The surface this nanobody covers on the YchJ-like middle NTF2-like domain-containing protein from Simiduia spans helices, strands and loops, mixing aromatic and aliphatic side chains with charged groups and exposed backbone. All structures and binding effects here come from a computer model's assessment of the interface, not from measurement.

Target sequence: MLVESCPCCSGKSYAACCGPIHAGGAAASPETLMRSRFAAHALGLFDYILASWSDEARPAVDQAGLRDWLAAAQFGHLRVIAAQDDWVEFECWYKQNDQLEQLHDRSYFVHEHGHWRYHRSEAPRSKPSVPGRNDPCPCGSGKKHKKCCG

Starting nanobody: QLQLVESGGGLVQAGGSLRLSCTASGRVSAMGWFRQGPGKEREFVASIIWIFGDTYYADSVKGRFTISRDNAKNTLYLQMNSLKSEDTAVYYCAKLPYYGGYSRVYYNSSYTVWGKGTRVTVSS

Computed backbone of the complex, before any changes:
Amino acid sequence: MLVESCPCCSGKSYAACCGPIHAGGAAASPETLMRSRFAAHALGLFDYILASWSDEARPAVDQAGLRDWLAAAQFGHLRVIAAQDDWVEFECWYKQNDQLEQLHDRSYFVHEHGHWRYHRSEAPRSKPSVPGRNDPCPCGSGKKHKKCCG
Amino acid sequence: QLQLVESGGGLVQAGGSLRLSCTASGRVSAMGWFRQGPGKEREFVASIIWIFGDTYYADSVKGRFTISRDNAKNTLYLQMNSLKSEDTAVYYCAKLPYYGGYSRVYYNSSYTVWGKGTRVTVSS
Repeated sequence: MLVESCPCCSGKSYAACCGPIHAGGAAASPETLMRSRFAAHALGLFDYILASWSDEARPAVDQAGLRDWLAAAQFGHLRVIAAQDDWVEFECWYKQNDQLEQLHDRSYFVHEHGHWRYHRSEAPRSKPSVPGRNDPCPCGSGKKHKKCCG
Repeated sequence: QLQLVESGGGLVQAGGSLRLSCTASGRVSAMGWFRQGPGKEREFVASIIWIFGDTYYADSVKGRFTISRDNAKNTLYLQMNSLKSEDTAVYYCAKLPYYGGYSRVYYNSSYTVWGKGTRVTVSS
């Protein structure tokens, strides 16, 4: 069964968003690739994630470590803050060991062999957001933050 | 299997220096140093991204500690200068097997292989 809403938090269905990219289509931009990578982490698509790294960076990926993280983490919300040229700045949340953790990164991408690929990240320029107590929890539970991870 | 072996701890006077080392077996993506002082939780000290050489430091050690690596020996180093009594702790080497992004280097939970630690004591 298909996931109705795309895990990348675009507001589109999976079939209209990341599904075609996971099936082999080329992402049109760094933002589209970054969303497809987040969705792939949420869906546990190990082969897609590995292939989406740049040729230069892929040898540094510990495949066993990636498998372990995909098994242990529950990926929640993604928010794209800014995207330009070859980079995307974003924040996302995942739950691991009953703790909510945030990624807040500026990620850089390269275009290789007709595909955008993830290359490396650095510190963001924006300030991280702090989930409000009454906001939906960014872990994706559907509960208010204060009644879930807060 | 993957193992981490730390060395270089000891007793040193305030203002002095020590160099810690940690030899890894197997593939590394990023490595870091954490420490646990008396009665405290384990805290981040420094980390290095293996392929790119980027380094990250806790504010409390920035400018005093230097993390580095020797790729040929698969060895991580921590040069600790201008040591203070609050630097007294057991120092742990740790491996982050899947880098995944800038923010992950700071989280204890991102590191899945840990050494047994080496004790550093800074006397006044």

Numbering is sequential along each chain, without an antibody scheme. Each mutant is made from the template, the best design so far.

With F52W in place, predicted binding rises. Binder residue 52 still rests against target H119 and R120, but trades A57 for E56 in a nearby target loop. The larger indole probably covers this patch better, and W52 enters the template.

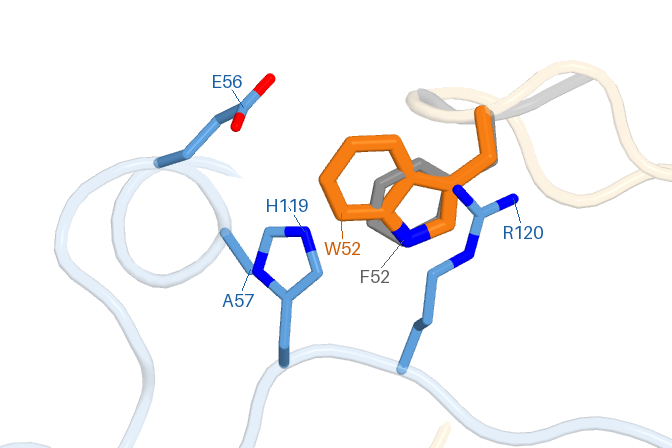
F52W beside target E56, A57, H119 and R120, with the old side chain gray, the new one orange and target residues blue. Throughout, dashed lines are the polar contacts of just the one model drawn; only those that persist from model to model count as bonds in the text.

The double mutant P97S and G100L shows a computed gain in affinity. Binder P97 lies against target D62 and G65, which serine only grazes. Leucine, in place of a glycine that hardly reaches the target, settles against its H41, W69, L103 and Y118. Filling this largely hydrophobic hollow plausibly outweighs contacts lost nearby, though neither swap is tested alone. Both carry forward.

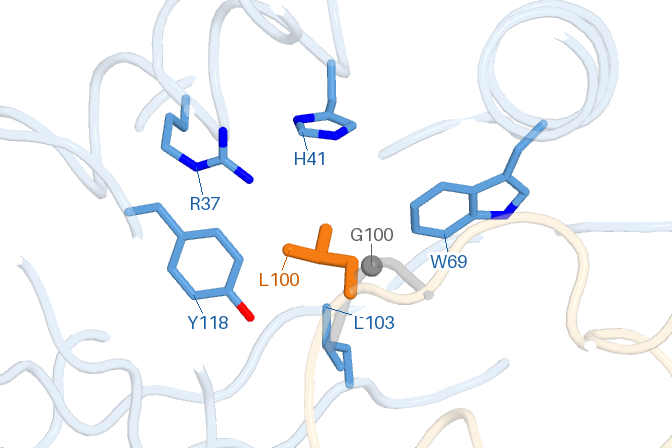
G100L among target H41, W69, L103 and Y118.

In silico, the S103Y mutant's affinity drops far below the template's. Binder S103 hydrogen-bonds to the backbone of target strand residues Q102 and H104. Tyrosine loses those bonds and merely brushes H104, suggesting that the ring cannot fit where the small hydroxyl does.

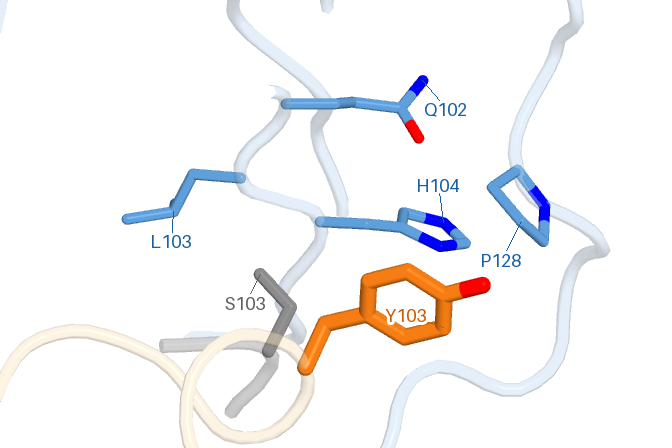
S103Y beside target Q102, L103 and H104.

For the R104W mutant, predicted affinity stays about level. Binder R104 leans on target W69 and L103 and hydrogen-bonds to Y94, while tryptophan lies against W69 and Y94 without that bond. Gains and losses, here and elsewhere, seem to cancel, and the template is unchanged.

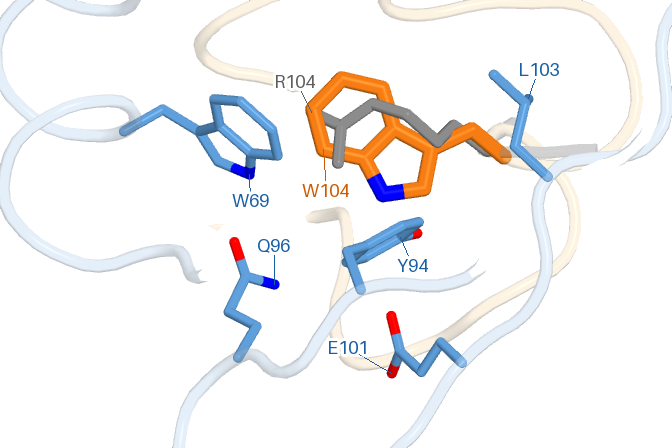
R104W near target W69, Y94 and L103.

With the template as the baseline, W52F lowers modelled affinity. The restored phenylalanine keeps target H119 and R120 but gives up E56, supporting the idea that the indole's extra reach matters. W52 stays.

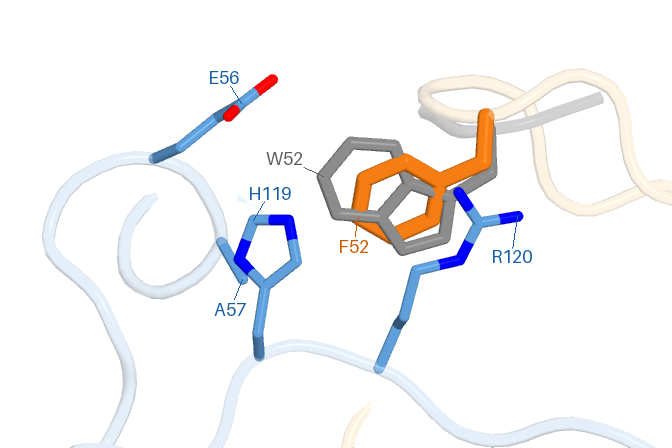
W52F beside target E56, H119 and R120.

With D54S and Y98G in place, predicted binding falls sharply. In the template, binder D54 forms a salt bridge with target R120, while binder Y98 hydrogen-bonds to target W53 and nestles among W53, V61, L66 and W69. The mutant cannot be placed reliably on the target, so its contacts are unknown. Either loss could be responsible, and neither swap is kept.

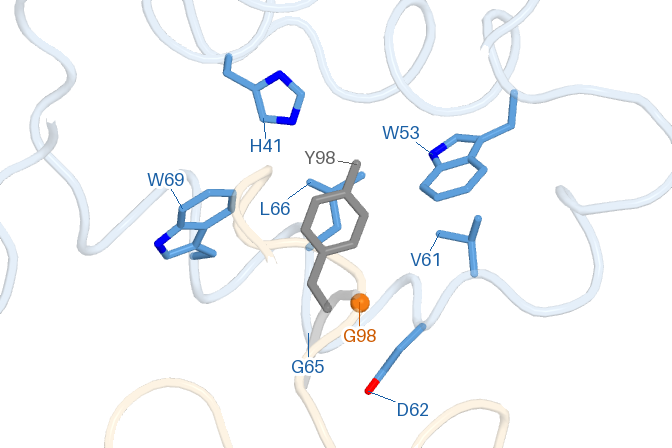
Y98G laid onto the earlier design's pose, among target W53, V61, L66 and W69.

Mutant R104Q, modelled against the target, gains affinity. Glutamine gives up arginine's hydrogen bond to target Y94 and only skims W69, Y94 and L103. However, binder L100 now reaches target Y94, and binder S103 adds a backbone-to-backbone hydrogen bond with target H104. The shorter side chain may let its neighbours seat more closely. Q104 joins the template.

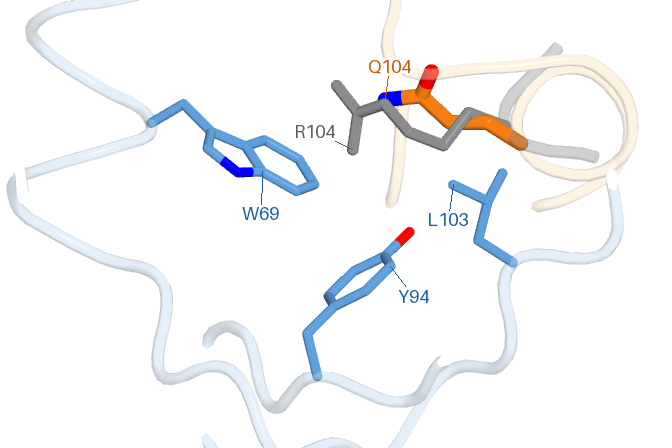
R104Q near target W69, Y94 and L103.

In silico, the S103H mutant's affinity declines from the template's. Histidine contacts target L103 and H104 and still bonds to the H104 backbone, but loses serine's bond to Q102 and the main-chain pairing with H104. Added bulk appears a poor substitute, and serine stays.

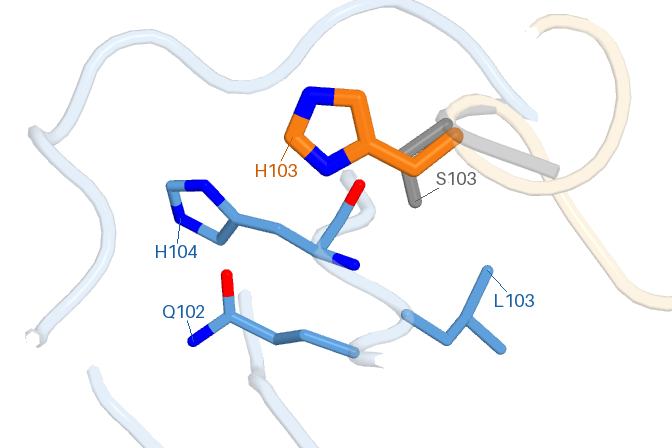
S103H beside target Q102, L103 and H104.

For the Y99D mutant, computed affinity falls steeply. Binder Y99 rests on target S121, whereas aspartate meets W53. Among other losses, binder Y98 no longer hydrogen-bonds to target H41, and binder L100 leaves target Y94. A charge in these aromatic surroundings may unsettle the loop, and the swap is dropped.

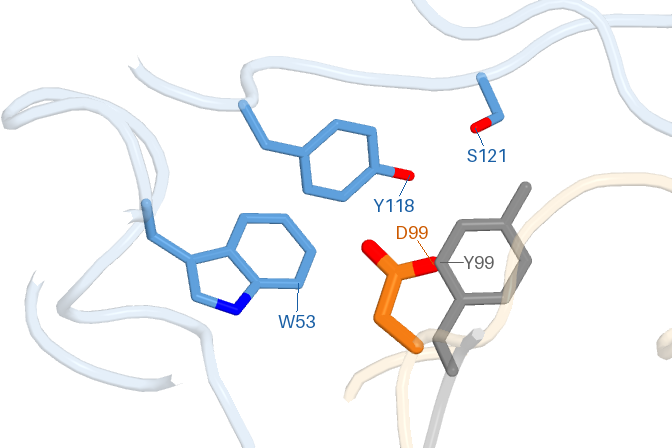
Y99D near target W53, Y118 and S121.

Against the template, S103K greatly lowers predicted affinity. Lysine hydrogen-bonds to target Q102 and lies along L103 and H104, but serine's bonds to the target backbone all disappear. Again, a longer side chain seems to spoil the close fit to the strand. S103 remains.

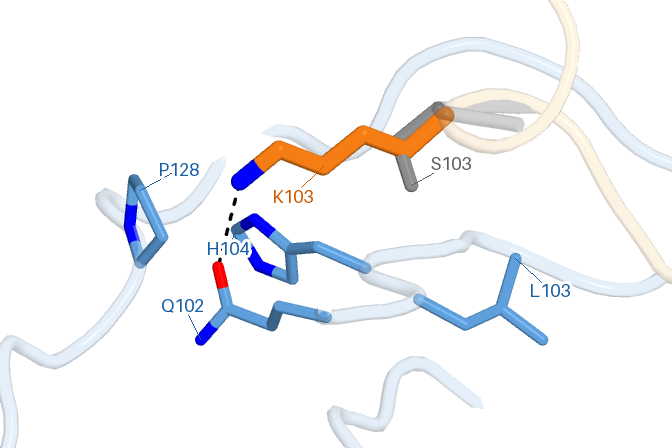
S103K beside target Q102, L103 and H104.

With W52Y in place, modelled binding falls. Tyrosine retains target H119 and R120 and adds a hydrogen bond to the H119 backbone, yet, like phenylalanine, it misses E56. The new bond apparently cannot replace the broader ring, and W52 is retained.

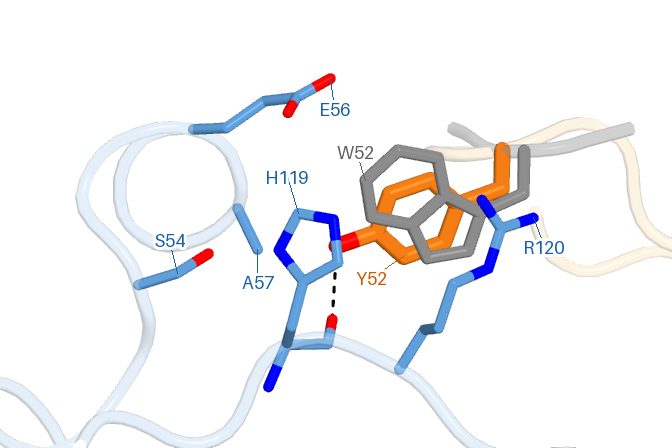
W52Y beside target E56, H119 and R120.

Mutant W52D shows a large computed loss in affinity. Aspartate makes a salt bridge with target R120 but abandons tryptophan's packing across E56, H119 and R120. Covering this patch seems to matter more than pairing with its charge. The template stands.

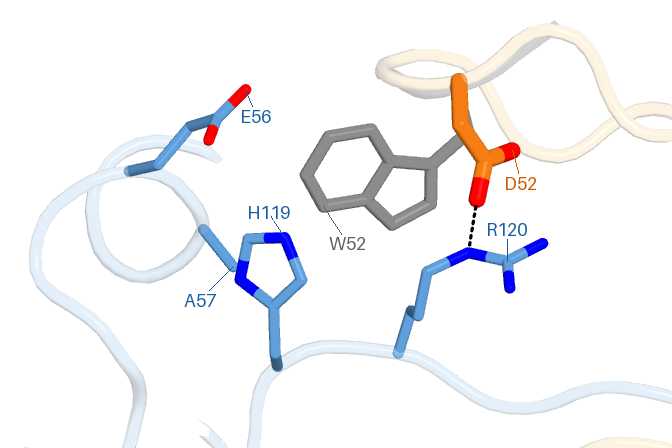
W52D beside target E56, H119 and R120.

In silico, the Y99R and S110T mutant's affinity declines. Binder residue 99 leaves target S121 to lie on W69 and hydrogen-bond to Y94. Binder S110 only grazes target Y94 and E101, and threonine makes no lasting contact. Neighbours shift too, with binder Y102 losing its packing against target D105 and E122. That rearrangement may be the cost, but the swaps' effects cannot be separated, and both are dropped.

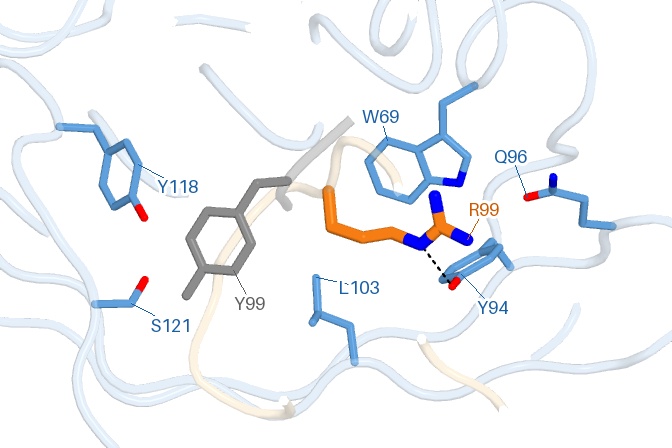
Y99R among target W69, Y94 and S121.

For the Y102K mutant, predicted affinity falls far below the template's. Lysine keeps the main-chain hydrogen bond to target D105 and contact with E122 and A123, but loses the ring's packing against D105 and P124. Binder S103 also loses its bonds to target Q102 and H104, so the tyrosine may help position its neighbour. Y102 stays.

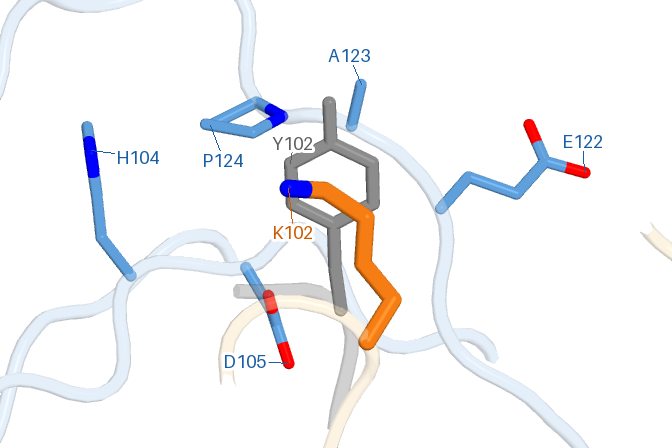
Y102K beside target D105, E122, A123 and P124.

With the template as the baseline, S109D lowers expected affinity by a wide margin. Binder S109 hydrogen-bonds to target E101, while aspartate puts a negative charge beside that carboxylate. Repulsion is the likely cause, and binder Y98 also loses packing against target W53 and V61. The swap is not kept.

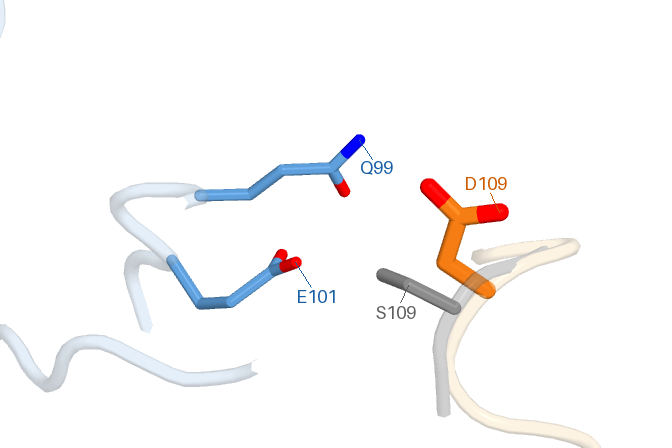
S109D near target Q99 and E101.

The best design overall carries F52W, P97S, G100L and R104Q. It is predicted to bind far better than the starting nanobody, with a confidently modelled interface.

Final sequence: QLQLVESGGGLVQAGGSLRLSCTASGRVSAMGWFRQGPGKEREFVASIIWIWGDTYYADSVKGRFTISRDNAKNTLYLQMNSLKSEDTAVYYCAKLSYYLGYSQVYYNSSYTVWGKGTRVTVSS

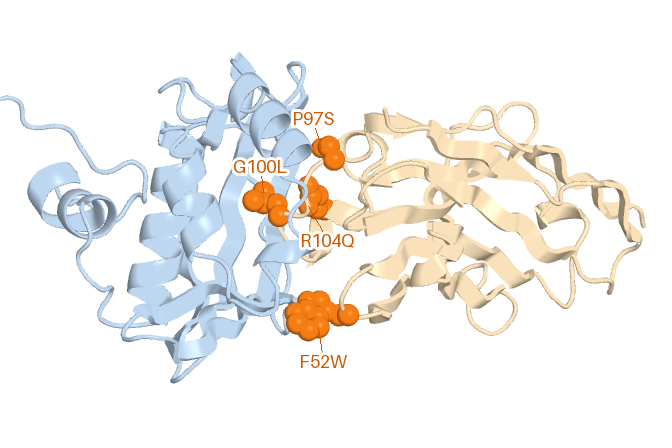
The final complex, with the target pale blue, the binder pale orange and side chains that differ from the start as orange spheres.

The predictions favor broad rings and hydrophobic side chains where the binder covers this target: tryptophan at binder 52 across target E56, H119 and R120, and tyrosines at binder 99 and 102 along target S121 to P124. Binder Y98 and L100 occupy the patch around target W69, though each is tested only alongside another swap. Binder D54 and K95 supply salt bridges to target R120 and D62, whose separate worth is untested.

Along the target strand from E101 to H104, the predictions favor small, neutral hydrogen-bonding residues: serine at binder 103 for the backbone and at binder 109 for E101. Glutamine at binder 104 fares better than arginine or tryptophan. The swaps to avoid in the binder are bulk at 103, smaller side chains at 52, charges replacing the tyrosines at 99 and 102, and an acid facing target E101.